Edits to an antibody Fv against a DUF3088 domain-containing protein

The target was a DUF3088 domain-containing protein from Vibrionaceae.

Target sequence: MKPILFVLKMPFQDEGESWICSHCALIEGAIQVNQSWEDHIDIRRIDFPKPRREVVELIGEDKQWLPVLILEDNVTLTDPIEIINYLASTFGGAKVHP

Starting Fv, numbered sequentially along each chain: VH: DVQLQESGPSLVKPSQTLSLTCSVTGDFDYNLVWSWIRKFPGNRLEYMGYVDYDGNTYYNPSLKSRISITRDTSKNQYYLDLNSVTTEDTATYYCANNNGDYWGQGTLVTVSA VL: DIVLTQSPATLSVTPGNSVSLSCRASQSVYRSLHWYQQKSHESPRLLIKYAKHRASGIPSRFRGRGRGTRFRLSINSVETEDFGMYFCQQSLYDSLTFGGGTKLEIK

A model of the two together, with the target as the first chain:
């Protein structure tokens, strides 16, 4: 099963202003550095407003926080450092520098 | 199914190079990161290092002057070379994918004069 | 480097009783802490992924918990097949860094 990575589509509008998600931005930077990951994961960029239908369908209404990496055995990772380092340790590439 | 098999000598003399091969067969993601782990007689596990599909490596700092991990992508084979061995390198050597989902059966290597 | 310290080194138990094994990390590994079992003459077997998620085929008597620097593996109603070595391993900063292990043996 390919891992599924949900991140917010950026920039997004909230309360009349334009935003980026700092956690999603870190992950997008890691993807840019590690472009081979795109062959091994299903990356989905989700619009900010809820309900986030694609997310709800896979992990339920109560777990719409992004970013999220969905793995087998109901594992979900939401910390951007854990997500990046999982992908690097699994498929190769650069980890987040401590 | 994925199968990993370690191969190489079971006896190596001190100061020589220990060389092992991991052969991977079955239906697996070609780009997985592959690692070597060893278990000492006292049941301690030591992570040795990995190689990724681009050939990038990480080595345990305790070994980095003596270890080399390489790959042959056309054969799905992954190699461990450990230089200048001593009796303290006697262990069972395993190959595994870096996430620990797939392990070989292990091969005991004894370093003895 | 992150050091994983397991305690106790040896844990003796009568089958049917429950046990808890500890793993402490020298710095936070978030939830990127995994548990392995290794029986005599076998390869390590992944039990728990990411602190609490049982790997496929692992019985429900194995339960993991914790985050950050302190983690535990519980085995409810230990069975004779459970005796062996148990290792924690972190994957956040260094791949497959292992703790020193806990030997689970029959009392």
């Amino acid at each position: 099963m390919k891992p599924i990575l949900f991140v917010l589509k950026m920039p997004f509008q909230d309360e009349g202003e334009s935003w980026i998600c700092s956690h999603c931005a870190l992950i997008e930077g890691a993807i840019q550095v590690n472009q081979s990951w795109e062959d091994h994961i299903d990356i989905r960029r989700i619009d900010f407003p809820k309900p986030r239908r694609e997310v709800v369908e896979l992990i339920g209404e109560d777990k719409q926080w992004l970013p999220v990496l969905i793995l087998e055995d109901n594992v979900t990772l939401t910390d951007p450092i854990e997500i990046i380092n999982y992908l690097a340790s699994t498929f190769g590439g650069a980890k987040v520098h401590p | 199914d994925v199968q990993l098999q370690e191969s190489g000598p079971s006896l190596v003399k001190p100061s020589q190079t220990l060389s092992l091969t991991c052969s991977v067969t079955g239906d697996f993601d070609y780009n997985l990161v592959w690692s070597w782990i060893r278990k000492f007689p006292g049941n301690r596990l030591e992570y040795m290092g990995y190689v990724d599909y681009d050939g990038n490596t990480y080595y345990n700092p305790s070994l980095k002057s003596r270890i080399s991990i390489t790959r042959d992508t056309s054969k799905n084979q992954y190699y461990l070379d450990l230089n200048s061995v001593t009796t303290e390198d006697t262990a069972t050597y395993y190959c595994a994918n870096n996430n620990g989902d797939y392990w070989g059966q292990g091969t005991l290597v004894t370093v003895s004069a | 480097d992150i050091v994983l310290t397991q305690s106790p080194a040896t844990l003796s138990v009568t089958p049917g009783n429950s046990v808890s094994l500890s793993c402490r990390a020298s710095q936070s590994v978030y939830r990127s802490l995994h548990w392995y079992q290794q029986k005599s003459h076998e390869s390590p077997r992944l039990l728990i992924k990411y602190a609490k998620h049982r790997a496929s085929g692992i019985p429900s008597r194995f339960r993991g918990r914790g985050r950050g620097t302190r983690f535990r593996l519980s085995i409810n109603s230990v069975e004779t097949e459970d005796f062996g070595m148990y290792f924690c391993q972190q994957s956040l900063y260094d791949s497959l860094t292992f703790g020193g292990g806990t030997k689970l043996e029959i009392k």

Every structure and binding effect described here was predicted by computation rather than measured.

1. The first mutant changed heavy-chain valine 33 to proline in CDR-H1. The valine packed against target Ser89, Thr90 and Phe91 at the end of a helix, and shared a backbone hydrogen bond with Thr90. In comparison to the running best, at this point the starting design, the mutant showed a large predicted loss of affinity and was set aside. It could not be placed reliably on the target. Proline lacks an amide hydrogen and restricts the backbone, which may have distorted this stretch of the loop.

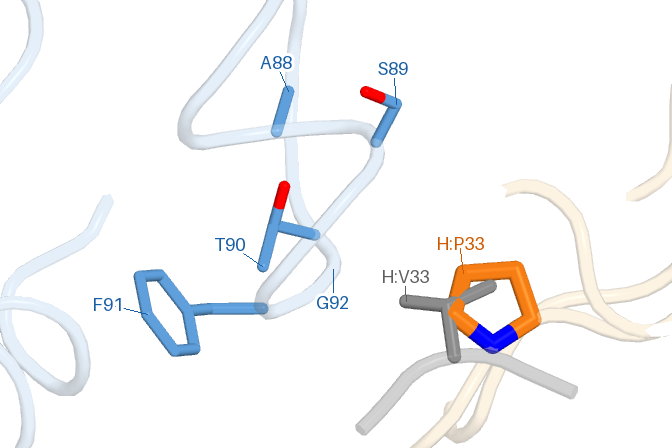
Heavy-chain valine 33 to proline beside target Ala88 to Gly92, with the old side chain gray, the new one orange and target residues blue. Throughout, dashed lines are the polar contacts of just the one model drawn; a bond that most other predictions lack is treated as absent in the text.

2. Heavy-chain asparagine 98, in CDR-H3, hydrogen-bonded to the backbone of target Ser89. The edit of asparagine 98 to threonine was evaluated for its effect on binding, and the prediction was strongly unfavorable, so it was dropped. The modelled complex was uncertain. Threonine is also polar, but its shorter, branched side chain probably could not reproduce the reach and geometry of the amide.

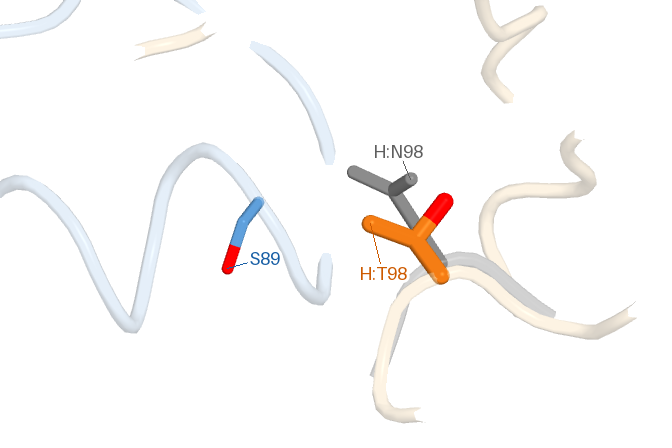
Heavy-chain asparagine 98 to threonine, with target Ser89.

3. This mutant combined heavy-chain asparagine 98 to leucine with light-chain histidine 53 to tyrosine. The asparagine bonded to target Ser89, while the histidine, in CDR-L2, rested on Val75 in a target strand. With both edits made, recognition of the target was expected to deteriorate sharply, and the pair was not kept. No dependable arrangement emerged. Leucine cannot hydrogen-bond through its side chain, a plausible cause, although this mutant did not separate the edits.

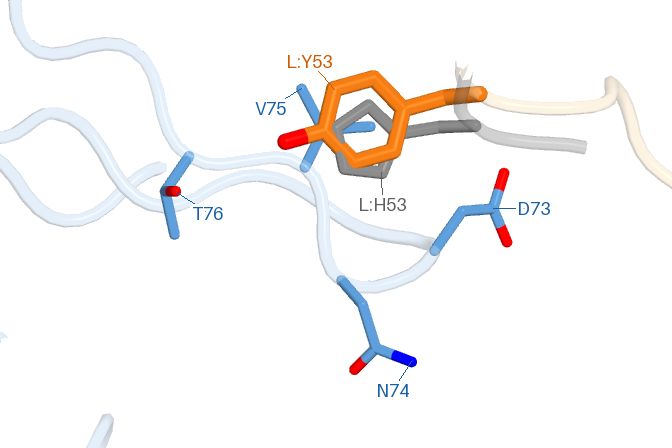
Light-chain histidine 53 to tyrosine, with target Asp73, Asn74, Val75 and Thr76.

4. The next edits were light-chain lysine 49 to tyrosine and light-chain leucine 92 to glutamine. The framework lysine formed a salt bridge with target Asp73; the CDR-L3 leucine packed on target Glu82 and bonded through its backbone to Asn85. Against the running best, the mutant showed a large computed loss of affinity and was discarded. Its position on the target was unresolved. Removing the positive charge, making the leucine site polar, or both could have been responsible.

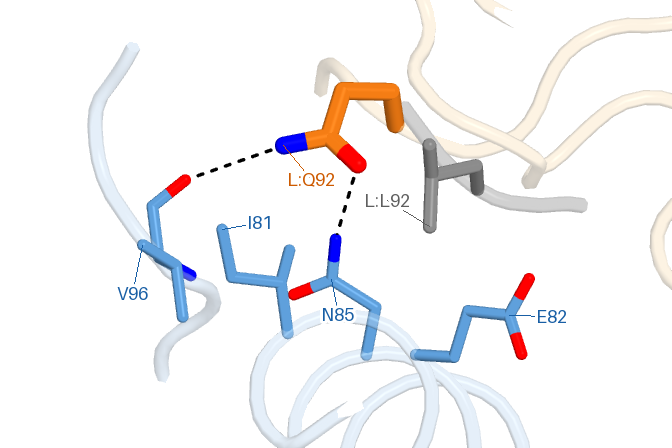
Light-chain leucine 92 to glutamine, with target Ile81, Glu82, Asn85 and Val96.

5. Heavy-chain asparagine 31 to isoleucine was paired with heavy-chain asparagine 98 to glutamine. Asn31, in CDR-H1, packed against and hydrogen-bonded to target His40, and Asn98 bonded to target Ser89. The predicted effect on binding was unfavorable, and neither edit was retained. The placement was again doubtful. Isoleucine offered no polar group to His40, and glutamine may have carried its amide too far for Ser89, but their shares were unknown.

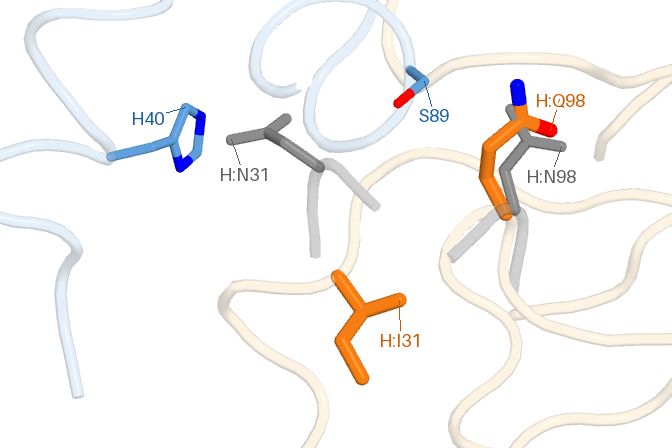
Heavy-chain asparagine 31 to isoleucine and asparagine 98 to glutamine, laid onto the earlier design's pose, with target His40 and Ser89.

6. This mutant carried heavy-chain asparagine 98 to lysine and light-chain leucine 92 to asparagine. The old residues met the same target helix, the first at Ser89 and the second at Glu82 and Asn85. Recognition of the target was predicted to deteriorate greatly, leaving the starting design as the running best. No trustworthy complex was obtained. A long, charged lysine probably fitted poorly where a compact amide had been, though the loss of leucine packing may also have mattered.

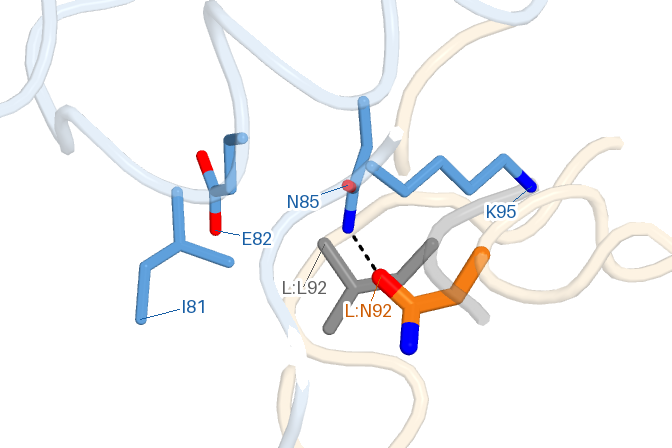
Light-chain leucine 92 to asparagine, with target Ile81, Glu82, Asn85 and Lys95.

7. Heavy-chain leucine 32 to arginine, in CDR-H1, came with light-chain aspartate 94 to leucine, in CDR-L3. The old leucine only grazed target Thr90 and Phe91, and the aspartate scarcely reached target Lys95. In comparison to the running best, the mutant showed a predicted gain in affinity, and both edits were carried forward. Arg32 packed on target His40 and Phe91 and took over the backbone bond to Thr90 from heavy-chain Val33, while Leu94 packed on Lys95. Heavy-chain Tyr30 gained packing on target Pro3 and Phe91, heavy-chain Asn98 gained a bond to Ser89, and heavy-chain Asn31 left His40. CDR-H1 appeared to have settled into a closer fit, though neither edit could be credited alone.

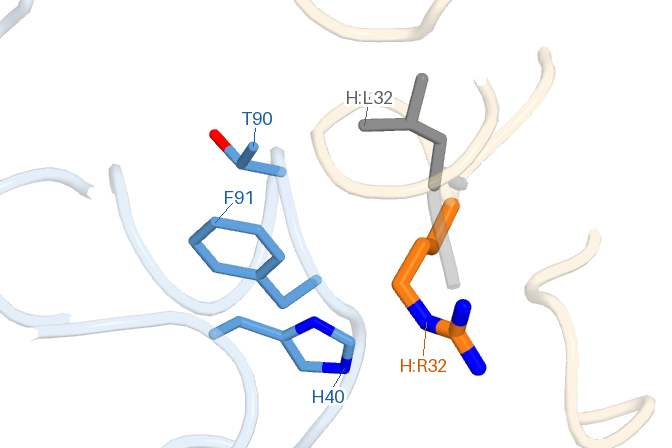
Heavy-chain leucine 32 to arginine, with target His40, Thr90 and Phe91.

8. Heavy-chain valine 33 to proline was evaluated in the new running best, where the valine packed only on target Ser89. The computed effect on binding was strongly unfavorable, and the edit was dropped. The mutant found no well-defined position. Since the backbone bond to target Thr90 now belonged to the neighboring residue, the result suggested that proline disturbed the local shape beyond any single bond.

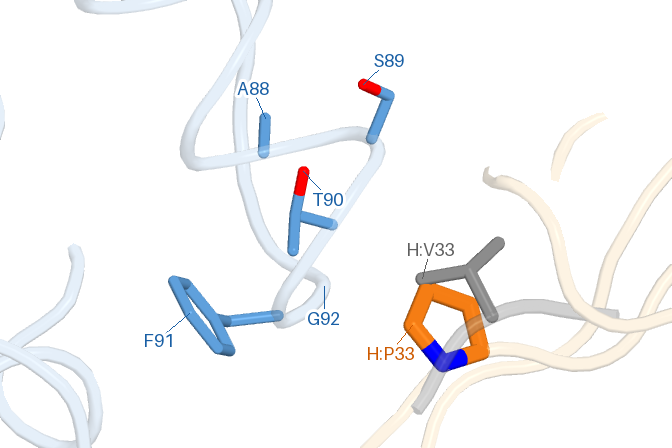
Heavy-chain valine 33 to proline, with target Ala88, Ser89, Thr90, Phe91 and Gly92.

9. The next edit was light-chain tyrosine 30 to arginine in CDR-L1. The tyrosine lay against target Asp79, in a loop, and Glu82, in the adjoining helix. With this edit, recognition of the target was expected to improve, and the mutant became the running best. Arginine preserved the packing and added a salt bridge to Asp79. A flexible side chain with a positive tip probably complemented this acidic patch better than an aromatic ring did.

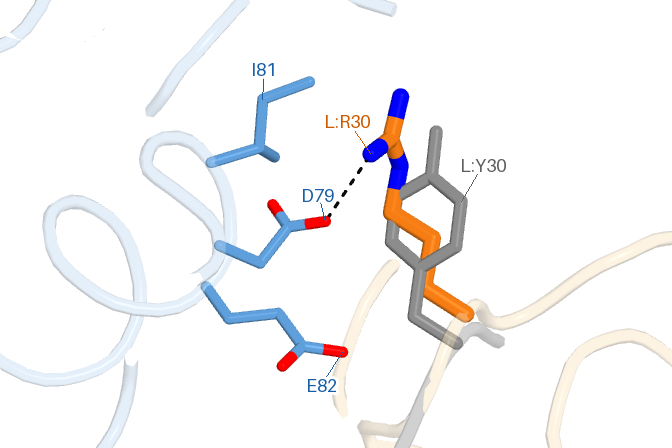
Light-chain tyrosine 30 to arginine, with target Asp79, Ile81 and Glu82.

10. Heavy-chain arginine 32 to leucine and light-chain arginine 30 to tyrosine restored the starting residues at both sites. The first arginine engaged target His40, Thr90 and Phe91; the second packed on target Asp79 and Glu82 and paired with the charge of Asp79. Relative to the running best, the mutant showed a large predicted loss of affinity, so both arginines stayed. The complex could not be modelled with confidence. Light-chain Leu94, the only remaining difference from the start, seemed insufficient to support the interface.

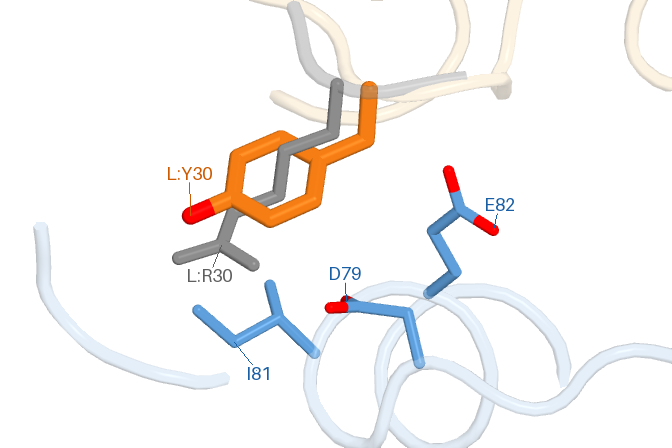
Light-chain arginine 30 to tyrosine, with target Asp79, Ile81 and Glu82.

11. Heavy-chain tyrosine 30 to phenylalanine was combined with light-chain arginine 30 to threonine. The tyrosine packed on target Met1, Lys2, Pro3 and Phe91, and the arginine bridged to target Asp79. The predicted effect on binding was roughly neutral, and the running best was unchanged. Phenylalanine kept the same packing, suggesting that the ring mattered more than the hydroxyl. Threonine gave up the salt bridge but hydrogen-bonded to target Glu82. New packing on target Ile81, Gly92 and Lys95 may have helped offset that loss and the loss of a backbone bond from heavy-chain Asp29 to target His40.

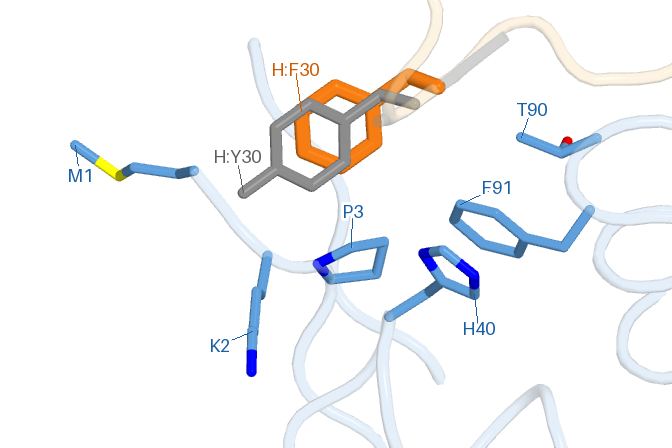
Heavy-chain tyrosine 30 to phenylalanine, with target Met1, Lys2, Pro3, His40, Thr90 and Phe91.

12. This mutant changed light-chain leucine 94 to glutamine. In the running best, the leucine made only glancing contact with target Lys95. Recognition of the target was predicted to deteriorate, and leucine was kept. Glutamine packed on Lys95, but light-chain Ser32 lost a hydrogen bond to target Glu82. The cost may therefore have been indirect, as the local contact did not explain it.

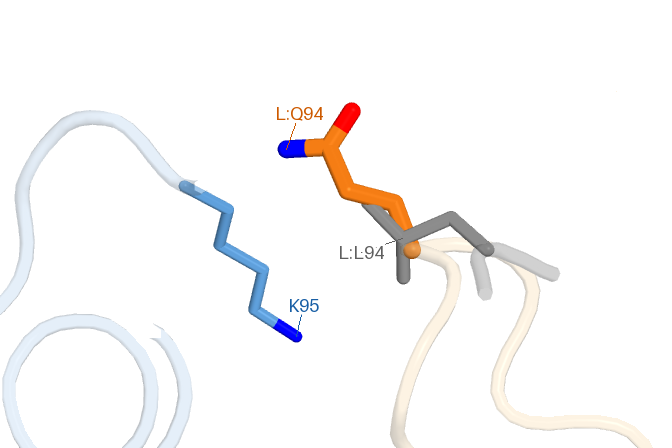
Light-chain leucine 94 to glutamine, with target Lys95.

13. Heavy-chain aspartate 29 to asparagine accompanied heavy-chain valine 33 to isoleucine, both in CDR-H1. The aspartate's backbone bonded to target His40, and the valine packed on target Ser89. Compared with the running best, the mutant showed a large computed loss of affinity and was set aside. Asn29 made no lasting contact, while Ile33 reached target Gly92 as well as Ser89. Heavy-chain Tyr30 slipped off target Met1 and Lys2, and heavy-chain Asn98 lost its bond to Ser89. Added bulk or the missing charge may have displaced the loops.

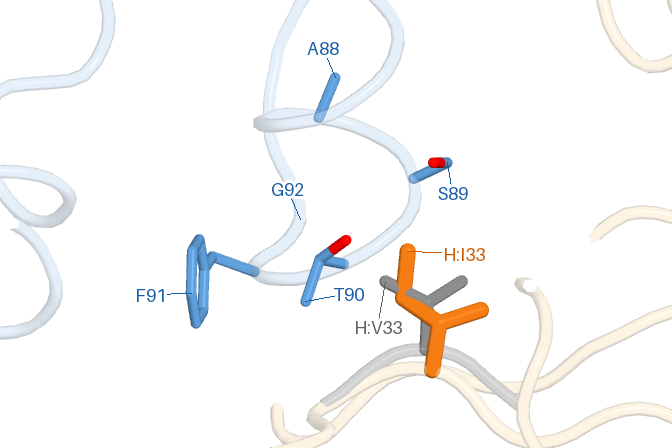
Heavy-chain valine 33 to isoleucine, with target Ala88, Ser89, Thr90, Phe91 and Gly92.

14. Heavy-chain valine 33 to phenylalanine was evaluated with heavy-chain asparagine 99 to tryptophan. Both old residues packed on target Ser89, and the CDR-H3 asparagine hydrogen-bonded to Ser89 and Thr90. The prediction for binding was strongly unfavorable, and the pair was dropped. No convincing placement was found. Either large ring could have crowded the end of the target helix, and tryptophan was unlikely to reproduce the amide's bonds.

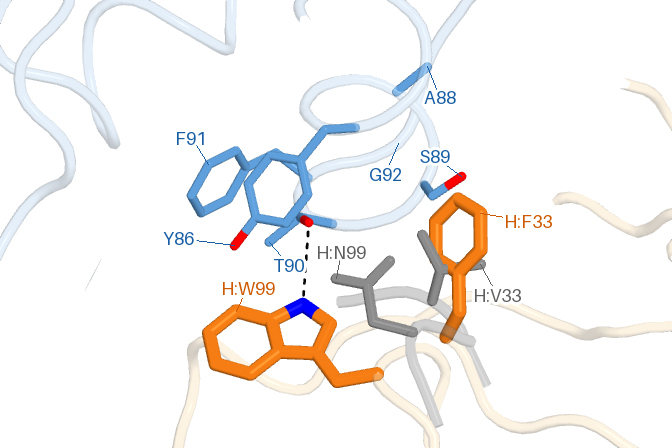
Heavy-chain valine 33 to phenylalanine and asparagine 99 to tryptophan, with target Tyr86 and Ala88 to Gly92.

15. Light-chain histidine 53 to tyrosine was next made alone. The histidine touched only target Val75. Recognition of the target was expected to improve, and the edit joined the running best. Tyrosine packed on target Asn74 and Val75 and hydrogen-bonded to both the backbone and side chain of Thr76. Light-chain Ser56 regained a backbone bond to target Asp73, though heavy-chain Tyr30 left target Met1. The longer, hydroxyl-tipped ring apparently reached polar groups on the strand that histidine could not. This pointed to heavy-chain Leu98 as the likely liability in the third mutant.

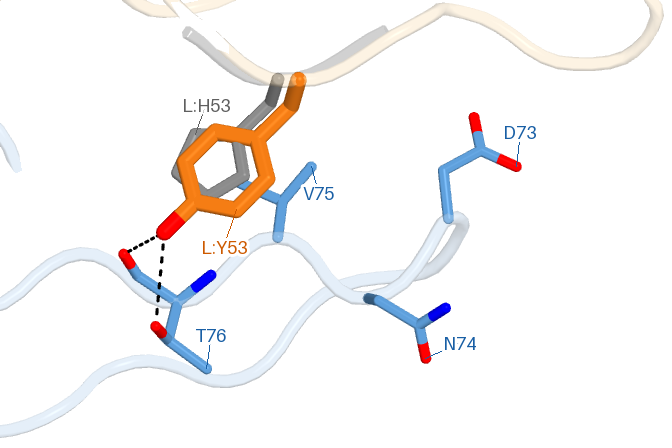
Light-chain histidine 53 to tyrosine, with target Asp73, Asn74, Val75 and Thr76.

16. Heavy-chain arginine 32 to leucine was likewise made alone. The arginine packed on target His40 and Phe91 and shared a backbone bond with Thr90. In comparison to the running best, the mutant showed a predicted loss of affinity, and arginine remained. Leucine preserved those contacts, but heavy-chain Asp29 lost its bond to His40, and heavy-chain Asn98 and Asn99 lost, respectively, a hydrogen bond and packing with target Ser89. Arginine therefore seemed to help by positioning the surrounding loops.

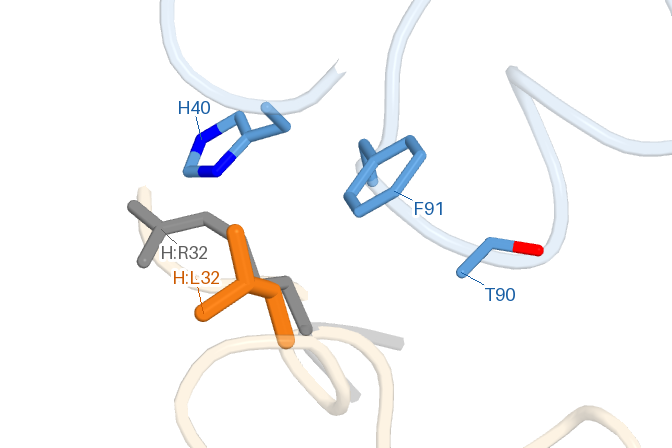
Heavy-chain arginine 32 to leucine, with target His40, Thr90 and Phe91.

17. This mutant combined heavy-chain asparagine 31 to aspartate with light-chain arginine 30 to lysine. The asparagine only brushed target Thr90, and the arginine packed on target Asp79 and Glu82, bridging to Asp79. The computed effect on binding was favorable, and both edits were carried forward. Aspartate remained peripheral, and lysine kept the packing and salt bridge. Heavy-chain Tyr30 gained a hydrogen bond to target Tyr86 and packing on Thr90, while heavy-chain Asp29 released target His40. A small shift in CDR-H1 may have accounted for the gain, but the edited residues' own contacts did not.

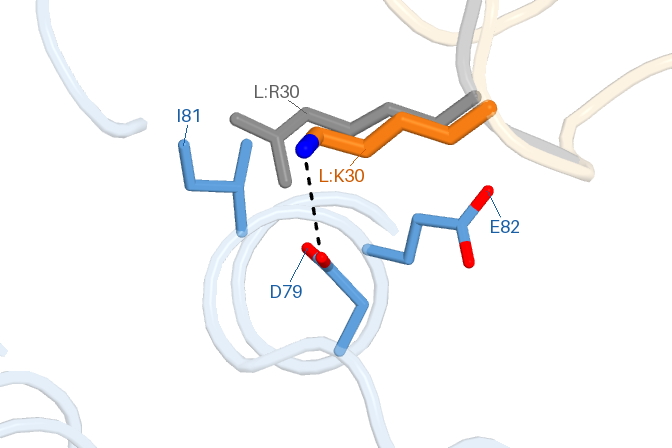
Light-chain arginine 30 to lysine, with target Asp79, Ile81 and Glu82.

That last mutant was the best overall, with a confidently modelled interface and predicted binding far better than the start. It carried heavy-chain Asp31 and Arg32 and light-chain Lys30, Tyr53 and Leu94.

Final sequence: VH: DVQLQESGPSLVKPSQTLSLTCSVTGDFDYDRVWSWIRKFPGNRLEYMGYVDYDGNTYYNPSLKSRISITRDTSKNQYYLDLNSVTTEDTATYYCANNNGDYWGQGTLVTVSA VL: DIVLTQSPATLSVTPGNSVSLSCRASQSVKRSLHWYQQKSHESPRLLIKYAKYRASGIPSRFRGRGRGTRFRLSINSVETEDFGMYFCQQSLYLSLTFGGGTKLEIK

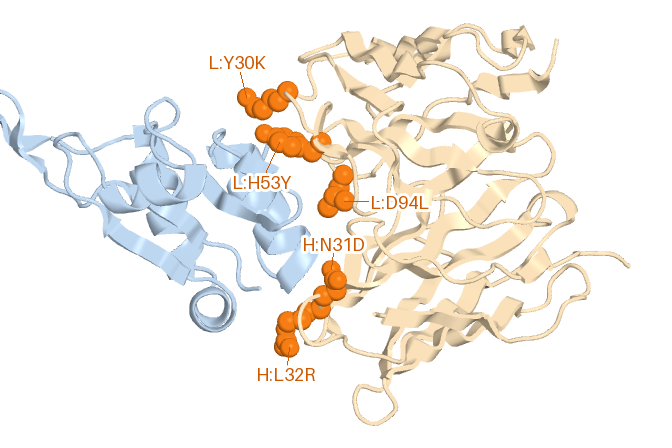
The whole final complex, with the target pale blue, the binder pale orange and side chains that differ from the start as orange spheres.

For the heavy chain, the predictions favored a close fit around the end of the target helix at Ser89 to Phe91. This meant an aromatic ring at position 30, arginine at 32, a compact valine at 33, and asparagines at 98 and 99 to supply hydrogen bonds. Proline at 33 and threonine at 98 were to be avoided. Larger residues at 33 or 99 and other replacements at 98 also fared poorly, although only in paired edits.

For the light chain, the predictions favored positive side chains facing the target's acidic residues: lysine or arginine rather than tyrosine at 30 opposite Asp79, and Lys49 opposite Asp73. Tyrosines at 50 and 53 covered the target strand, the latter also bonding to Thr76, while light-chain Arg31 and Ser32 held target Glu82. Leucine was preferred to glutamine at 94 and, less certainly, to polar amides at 92. Throughout, extra contact at an edited site was not enough when hydrogen bonds to target Glu82 or Ser89 were lost elsewhere.